Side-chain swaps in a minibinder against a SnoaL-like domain protein

The target was a SnoaL-like domain protein from Crateriforma conspicua.

Target sequence: MSTGLKVVEKVYASFSAQNDDAARELLADDVQWIQCKGFPGGGHHRGRDEVIEKVMHALHGEWNSFSATMDEVIDADHHVIVLGTYRGVHSLTGKPMEAVFAHVFDIEDGKVARFRQYADTFPMHAAMELFD

Starting binder sequence: SEEEAREIIEELFEELFEVFARLLYVAKRPGAPEELKERYLNELRSVYERLKREIKEGPISEESRERYMRYLEELYEKMMRILERAAEEQRAAQ

Here is the predicted structure of the unmutated complex.
């Protein structure tokens, strides 16, 4: 297992455990965390504190039982690609979602320097619908 | 313009939900710092008041204003009920 893959596995573990300090230590000070625009709360987050608050806290608050499962990994050491599945239950609607993703991690000096996310956002938005 | 006003209002709805999600996360987590809970709650209230102001004062049709306001009040009421339930569950778990 490469150093890059070890870092990525710890990222998923720390986010799953909702361990702010562990997650923060895995992120570069100036980390670039890029979520596709269709993703709820998506955009470009800069810096460790923004990622912890606007990504980790927001995802686990919006989705009860939120998970990001690693289904397949392409390990190129400094670049790690994860194909996976998001699951959760929307906190306002109670509707479940299951959405596939691809995450691209750029690893530098044992930390995540850049994260890019590509996701099927339709199941997420469908679960967010508040009926009129 | 009316289009610009609608975009601002819709962006504020997104922000309202995003702050709610962060606050709910903290409300459910044992041992979360009280100052973080307080900061997120203040942010939620601030976005709510700004959103209400933009809906009331924006250059939008009266029909749109009524729809946005009704939606905001229903949404915010539901948010506050969920937050109160989370707080009750935390107290009961202690």
């Amino acid at each position: 297992m490469s150093t890059g893959l070890k870092v990525v596995e710890k990222v998923y573990a720390s986010f799953s455990a909702q361990n702010d300090d562990a997650a923060r230590e895995l992120l570069a000070d100036d980390v670039q965390w890029i979520q596709c625009k269709g993703f709820p709360g998506g955009g470009h987050h800069r810096g460790r504190d923004e990622v912890i608050e606007k990504v980790m806290h927001a995802l686990h608050g919006e989705w009860n039982s939120f998970s990001a499962t690693m289904d397949e990994v392409i390990d190129a050491d400094h670049h790690v690609i994860v194909l996976g599945t998001y699951r959760g239950v929307h906190s306002l609607t109670g509707k479940p979602m299951e959405a596939v993703f691809a995450h691209v991690f750029d690893i530098e000096d044992g930390k995540v320097a850049r994260f890019r996310q590509y996701a099927d956002t339709f199941p997420m938005h469908a679960a967010m619908e508040l009926f009129d | 313009s009316e289009e610009e006003a609608r975009e601002i209002i819709e962006e504020l709805f997104e922000e309202l939900f995003e702050v709610f999600a962060r606050l709910l996360y903290v409300a459910k987590r044992p041992g979360a710092p009280e100052e973080l809970k307080e900061r997120y709650l203040n942010e939620l209230r601030s976005v709510y008041e700004r959103l209400k102001r933009e809906i009331k004062e924006g250059p939008i049709s009266e029909e749109s204003r009524e729809r946005y306001m009704r939606y905001l009040e229903e949404l915010y009421e539901k948010m506050m009920r969920i937050l109160e339930r989370a707080a009750e569950e935390q107290r009961a778990a202690q």

All structures and effects on binding were computed rather than measured.

The first trial made the swap Leu75→Trp in the binder's third helix, where leucine only grazed target Leu92 and Leu130. The swap was predicted to be about neutral for binding, and the starting design remained the baseline, the best design so far. Tryptophan rested against both leucines, and binder Phe17 also reached target Leu130, but the extra nonpolar contact apparently added little.

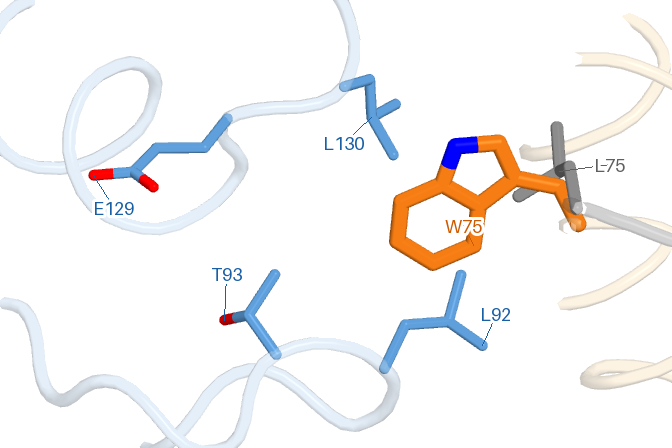
Leu75→Trp, with the old side chain in gray, the new one in orange, and target Leu92, Thr93, Glu129 and Leu130 in blue. Dashes in these pictures mark polar contacts in a single prediction; the text goes by what most predictions agree on, which may be fewer bonds.

Trial 2 introduced Tyr25→Val in the first helix, where tyrosine lay against target Gln18, His57 and His60. The valine form was predicted to grip the target less tightly and was dropped. It yielded no reliable bound structure, but a short, branched side chain probably could not span the surface the ring had covered.

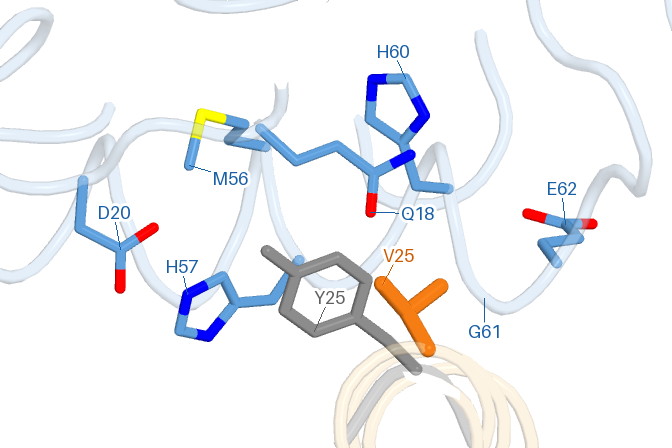
Tyr25→Val, overlaid on the baseline pose, with target Gln18, His57 and His60.

Trial 3 replaced the same ring, beside the same target residues, through Tyr25→Lys. Predicted binding was far down on the baseline, and tyrosine stayed. The variant could not be placed with confidence. Lysine has length but no flat face, so the two swaps together suggested that the target's histidines favored an aromatic partner.

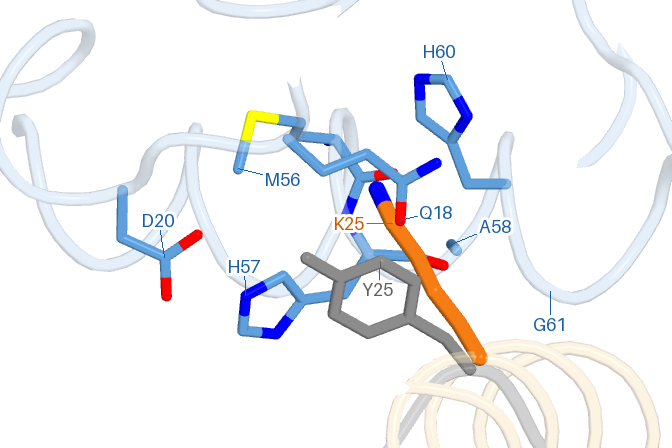
Tyr25→Lys, overlaid on the baseline pose, with target Gln18, Asp20, His57 and His60.

Trial 4 made Glu18→Asn in the first helix, where glutamate brushed target Lys54 and Ala58. The model estimated that this boosted binding, and the variant became the baseline. Asn18 formed a hydrogen bond to the backbone of target Lys54, while binder Arg22 gained contact with that lysine and binder Glu74 with target Phe131. The short amide, which can donate a hydrogen bond as a carboxylate cannot, probably suited this backbone better.

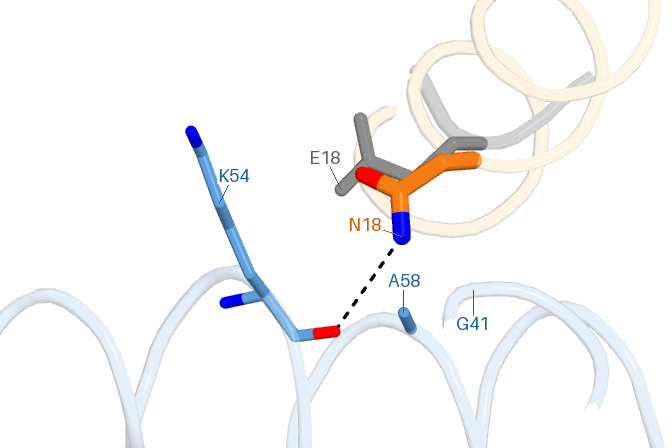
Glu18→Asn with target Gly41, Lys54 and Ala58.

Trial 5 combined Ala21→Thr + Tyr40→His. Ala21, in the first helix, sat against target Ala58, Gly61 and Glu62, and Tyr40, in the second, was hydrogen-bonded to target Glu53. With both swaps, affinity was expected to fall sharply, and neither was kept. No dependable pose emerged. Threonine may have crowded the target helix, or histidine may have fallen short of the glutamate; the trial could not separate the two.

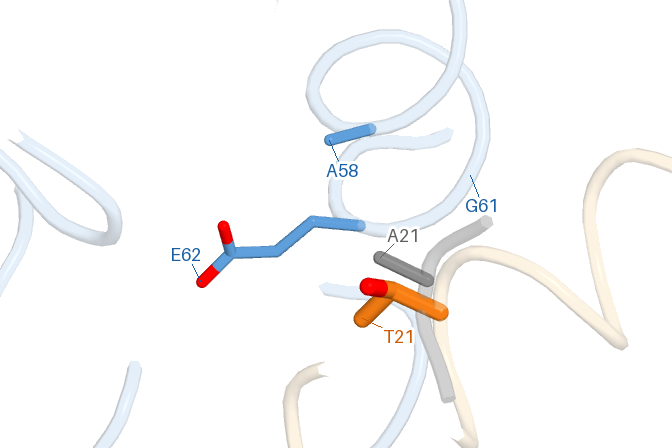
Ala21→Thr with target Ala58, Gly61 and Glu62.

Trial 6 made Met69→Leu at a third-helix position with no persistent target contact. The computed verdict was roughly neutral for binding, and methionine was retained. Leucine made no lasting contact either, so the exchange of nonpolar side chains presumably left the interface alone.

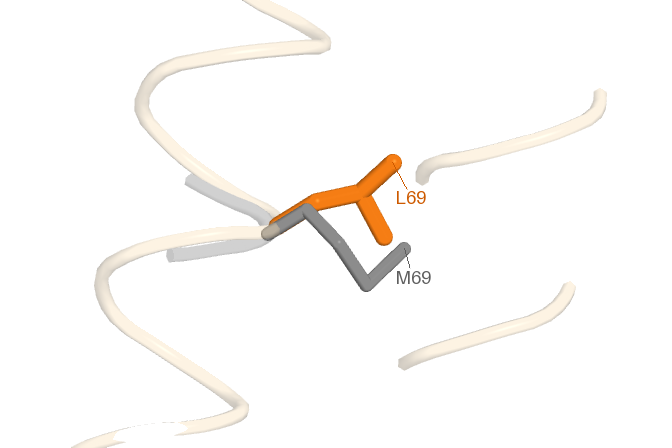
Met69→Leu, with no target residue near enough to be drawn.

Trial 7 joined Ala21→Val + Leu24→Ile + Glu74→Met. Ala21 faced target Ala58, Gly61 and Glu62, binder Leu24 skimmed target Gly61 and Ser91, and binder Glu74 leaned on target Phe131. This form was predicted to hold the target much less tightly and was discarded. Its bound arrangement was uncertain. Valine and isoleucine both branch next to the backbone and might have obstructed the first helix's approach, though this trial alone implicated no single swap.

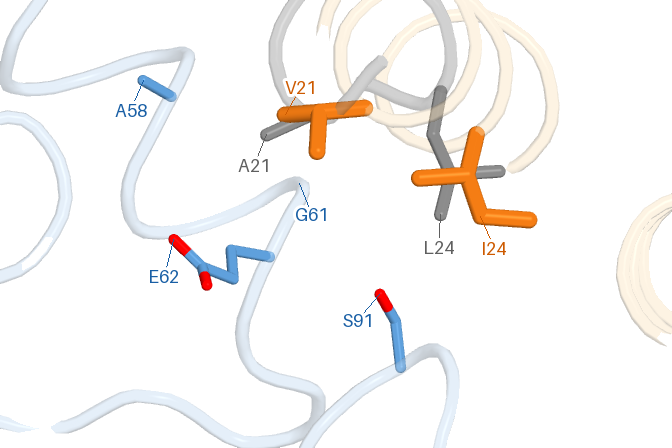
Ala21→Val + Leu24→Ile with target Ala58, Gly61, Glu62 and Ser91.

Trial 8 took Ala21→Val alone, again opposite target Ala58, Gly61 and Glu62. Modelled binding was far below the baseline, which stayed unchanged. Although no trustworthy pose resulted, valine by itself was enough to produce a loss like that of the triple swap. The likely reason was that the helices met too closely to admit two more methyl groups.

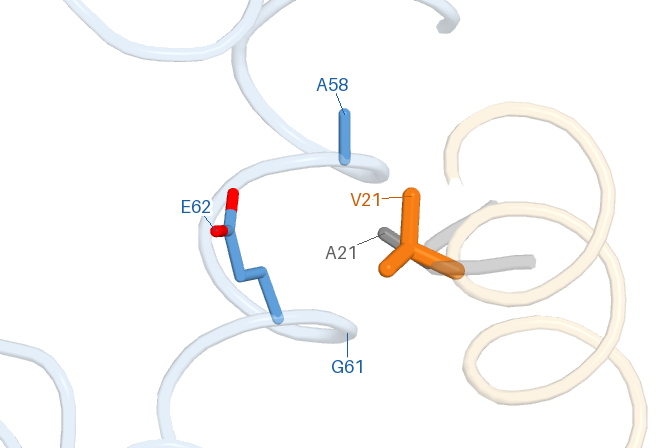
Ala21→Val with target Ala58, Gly61 and Glu62.

Trial 9 paired Tyr25→Glu + Tyr40→Ala. The first tyrosine covered target Gln18, His57 and His60, and the second was hydrogen-bonded to target Glu53. By the model's estimate, binding was greatly diminished, and the pair was set aside. The complex could not be modelled reliably. Losing the ring at position 25 was a plausible cause, given the earlier swaps there, but alanine also could not supply the hydrogen bond.

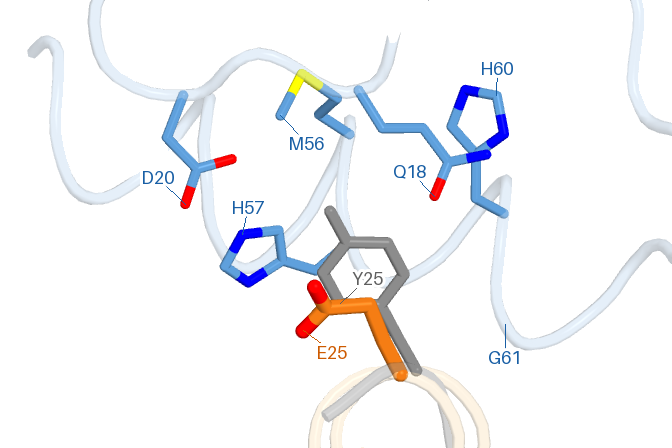
Tyr25→Glu, overlaid on the baseline pose, with target Gln18, Asp20, His57 and His60.

Trial 10 made Arg22→His + Arg39→Lys + Tyr40→Lys. All three original residues met target Glu53: Arg39 through a salt bridge, Tyr40 through a hydrogen bond, and Arg22 through packing that extended to target Lys54 and Ala58. A binder carrying these swaps was expected to lose much of its affinity, and the baseline stood. Without a credible pose the cause remained open, although the result suggested that positive charge near the glutamate could not stand in for the original side chains' reach and shape.

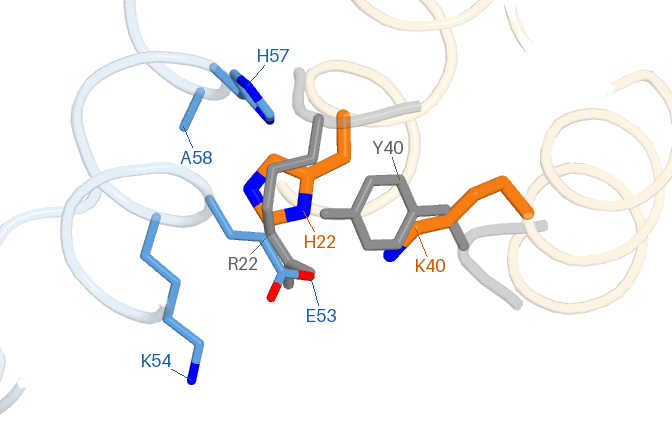
Arg22→His + Tyr40→Lys with target Glu53, Lys54, His57 and Ala58.

Trial 11 made Ala21→Gly, removing the methyl group that met target Ala58, Gly61 and Glu62. The swap was predicted to be strongly stabilizing for binding and entered the baseline. Glycine only lightly touched those residues and target His57, while binder Phe17 gained contacts with target Glu62 and His90. Glycine usually costs a helix some stability, but here it probably let the surfaces settle together. That reading fitted the series, with glycine ahead of alanine, valine far behind, and threonine part of an unfavorable pair.

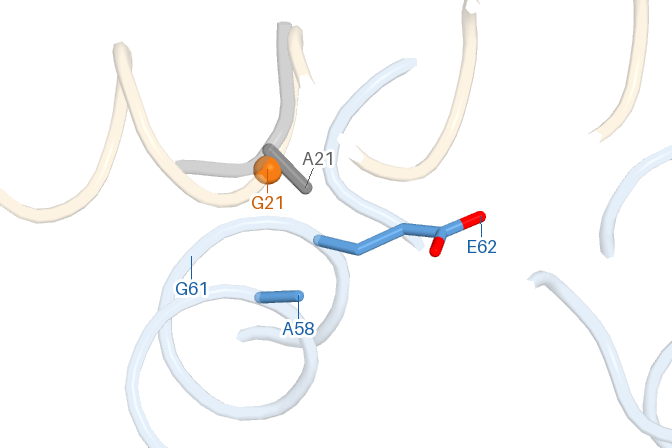
Ala21→Gly with target Ala58, Gly61 and Glu62.

Trial 12 combined Glu14→Asp + Ile82→Val. Glu14, in the first helix, scarcely reached target Gly41, and Ile82, in the third, rested on target Leu92. The resulting form was predicted to grip more tightly, and both swaps were carried forward. Asp14 hydrogen-bonded to the Gly41 backbone, Val82 kept the leucine contact, and binder Leu24 settled on target Gly61. Binder Arg22 and Tyr40 lost their packing against target His57 and Glu53, respectively. The shorter acid may have fitted the target loop better, but neither swap was tested alone.

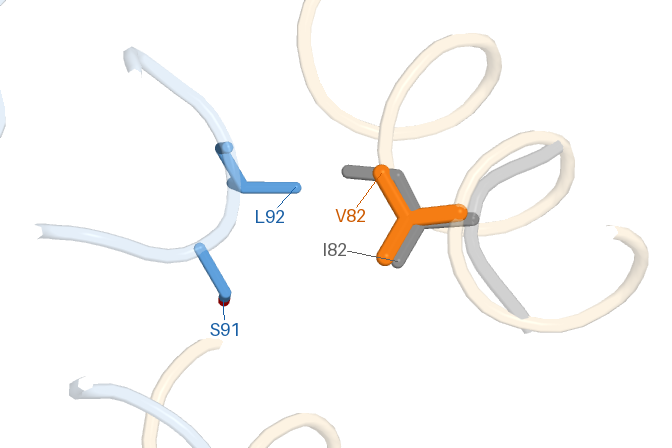
Ile82→Val with target Ser91 and Leu92.

Trial 13 altered the third helix with Glu74→Arg + Tyr76→Phe + Lys78→Arg. Glu74 touched target Phe131, binder Tyr76 had no regular partner, and binder Lys78 lay against target Leu92 and hydrogen-bonded to its backbone. Predicted binding was essentially flat, so the baseline was retained. Each arginine reproduced its predecessor's contacts, and Phe76 remained uninvolved. The tolerated reversal at position 74 suggested that charge mattered little there.

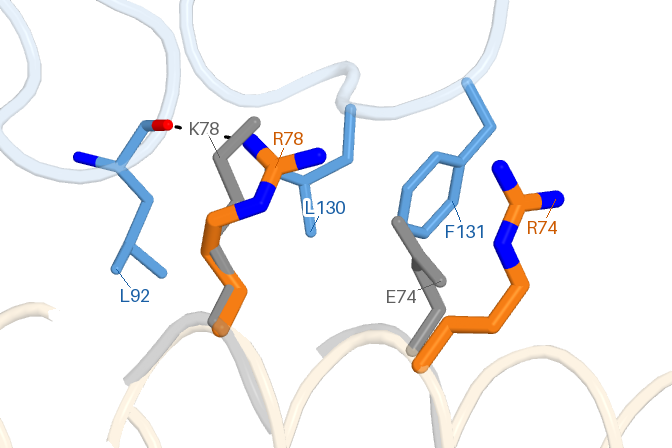
Glu74→Arg + Lys78→Arg with target Leu92, Leu130 and Phe131.

Trial 14 made Phe20→Tyr + Tyr71→Trp. The phenylalanine, in the first helix, contacted target Leu92, and the tyrosine, in the third, target Leu130 and Phe131. The model estimated little change in binding, and the swaps were not adopted. Tyr20 kept the leucine contact and added a hydrogen bond to target Ser91, whereas Trp71 retained only the Phe131 contact. Gain and loss may have cancelled, or both may have been minor.

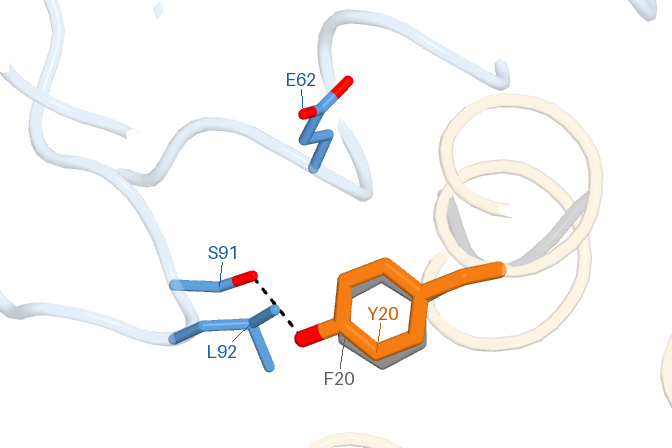
Phe20→Tyr with target Glu62, Ser91 and Leu92.

Trial 15 brought together Phe17→His + Arg39→Glu + Leu75→Val, one in each helix. By then Phe17 lay against target Glu62 and Met128, binder Arg39 formed its salt bridge with target Glu53, and binder Leu75 touched target Leu130. With these swaps, affinity was expected to rise, and all three entered the baseline.

His17 kept both contacts and added a hydrogen bond to target Glu62. Binder Glu10 and Phe13 gained contact with target Phe131, and binder Tyr25 with target Gly61. The salt bridge disappeared, however, and Val75 merely grazed target Leu92. The binder also lost the Tyr40 and Lys78 hydrogen bonds and the Glu74 contact. A polar ring beside the target's carboxylate plausibly outweighed these losses, although the gain could be assigned only to the combination.

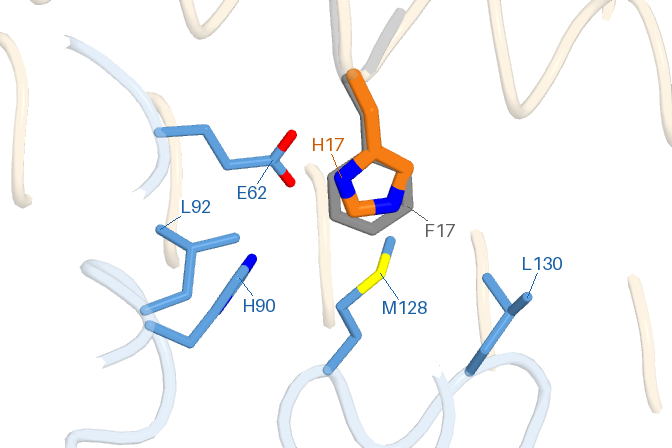
Phe17→His with target Glu62, His90, Leu92, Met128 and Leu130.

Trial 16 made Tyr40→His alone, at a tyrosine that now had only glancing contact with target Glu53. The predicted effect on binding was about neutral, and tyrosine stayed. Histidine found no steady partner, suggesting that the position had become peripheral. This was consistent with threonine having caused the loss in trial 5, but did not establish it, since Tyr40 still had its hydrogen bond then.

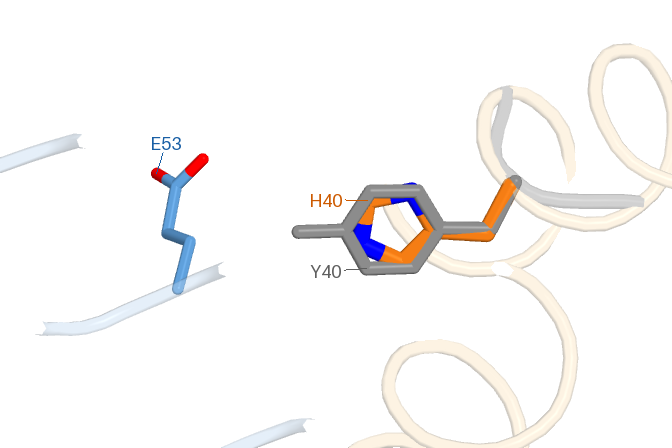
Tyr40→His with target Glu53.

The best design overall came from trial 15 and was predicted to bind far better than the starting design, with a confidently modelled interface. It carried Glu14→Asp + Phe17→His + Glu18→Asn + Ala21→Gly + Arg39→Glu + Leu75→Val + Ile82→Val.

Final binder sequence: SEEEAREIIEELFDELHNVFGRLLYVAKRPGAPEELKEEYLNELRSVYERLKREIKEGPISEESRERYMRYLEEVYEKMMRVLERAAEEQRAAQ

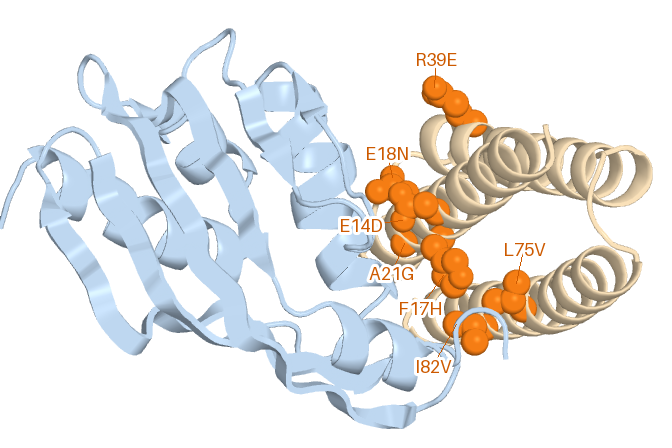
The whole final complex, with the target in pale blue, the binder in pale orange, and side chains that differ from the start as orange spheres.

The predictions favored a binder whose first helix lay close against the target helix spanning Glu53 to Glu62. The clearest preferences on the binder were glycine at position 21, the tyrosine ring at 25 against target His57 and His60, and a short amide at 18 bonded to the backbone of target Lys54. Aspartate at 14 and histidine at 17, hydrogen-bonded to target Gly41 and Glu62, were favored within combinations, and binder Arg22 remained against target Glu53, Lys54 and Ala58.

The target's loops took mostly nonpolar and aromatic partners. Binder Phe20, Met79 and Val82 gathered around target Leu92, while binder Phe13, Tyr68 and Tyr71 met target Phe131, whose backbone bonded to binder Arg67. Larger rings in these regions brought no predicted benefit, and the salt bridge to target Glu53 was dispensable in the final setting. The changes to avoid, by these predictions, were a branched side chain at binder position 21, loss of the ring at 25, and the joint replacement of Arg22, Arg39 and Tyr40 with histidine and lysines.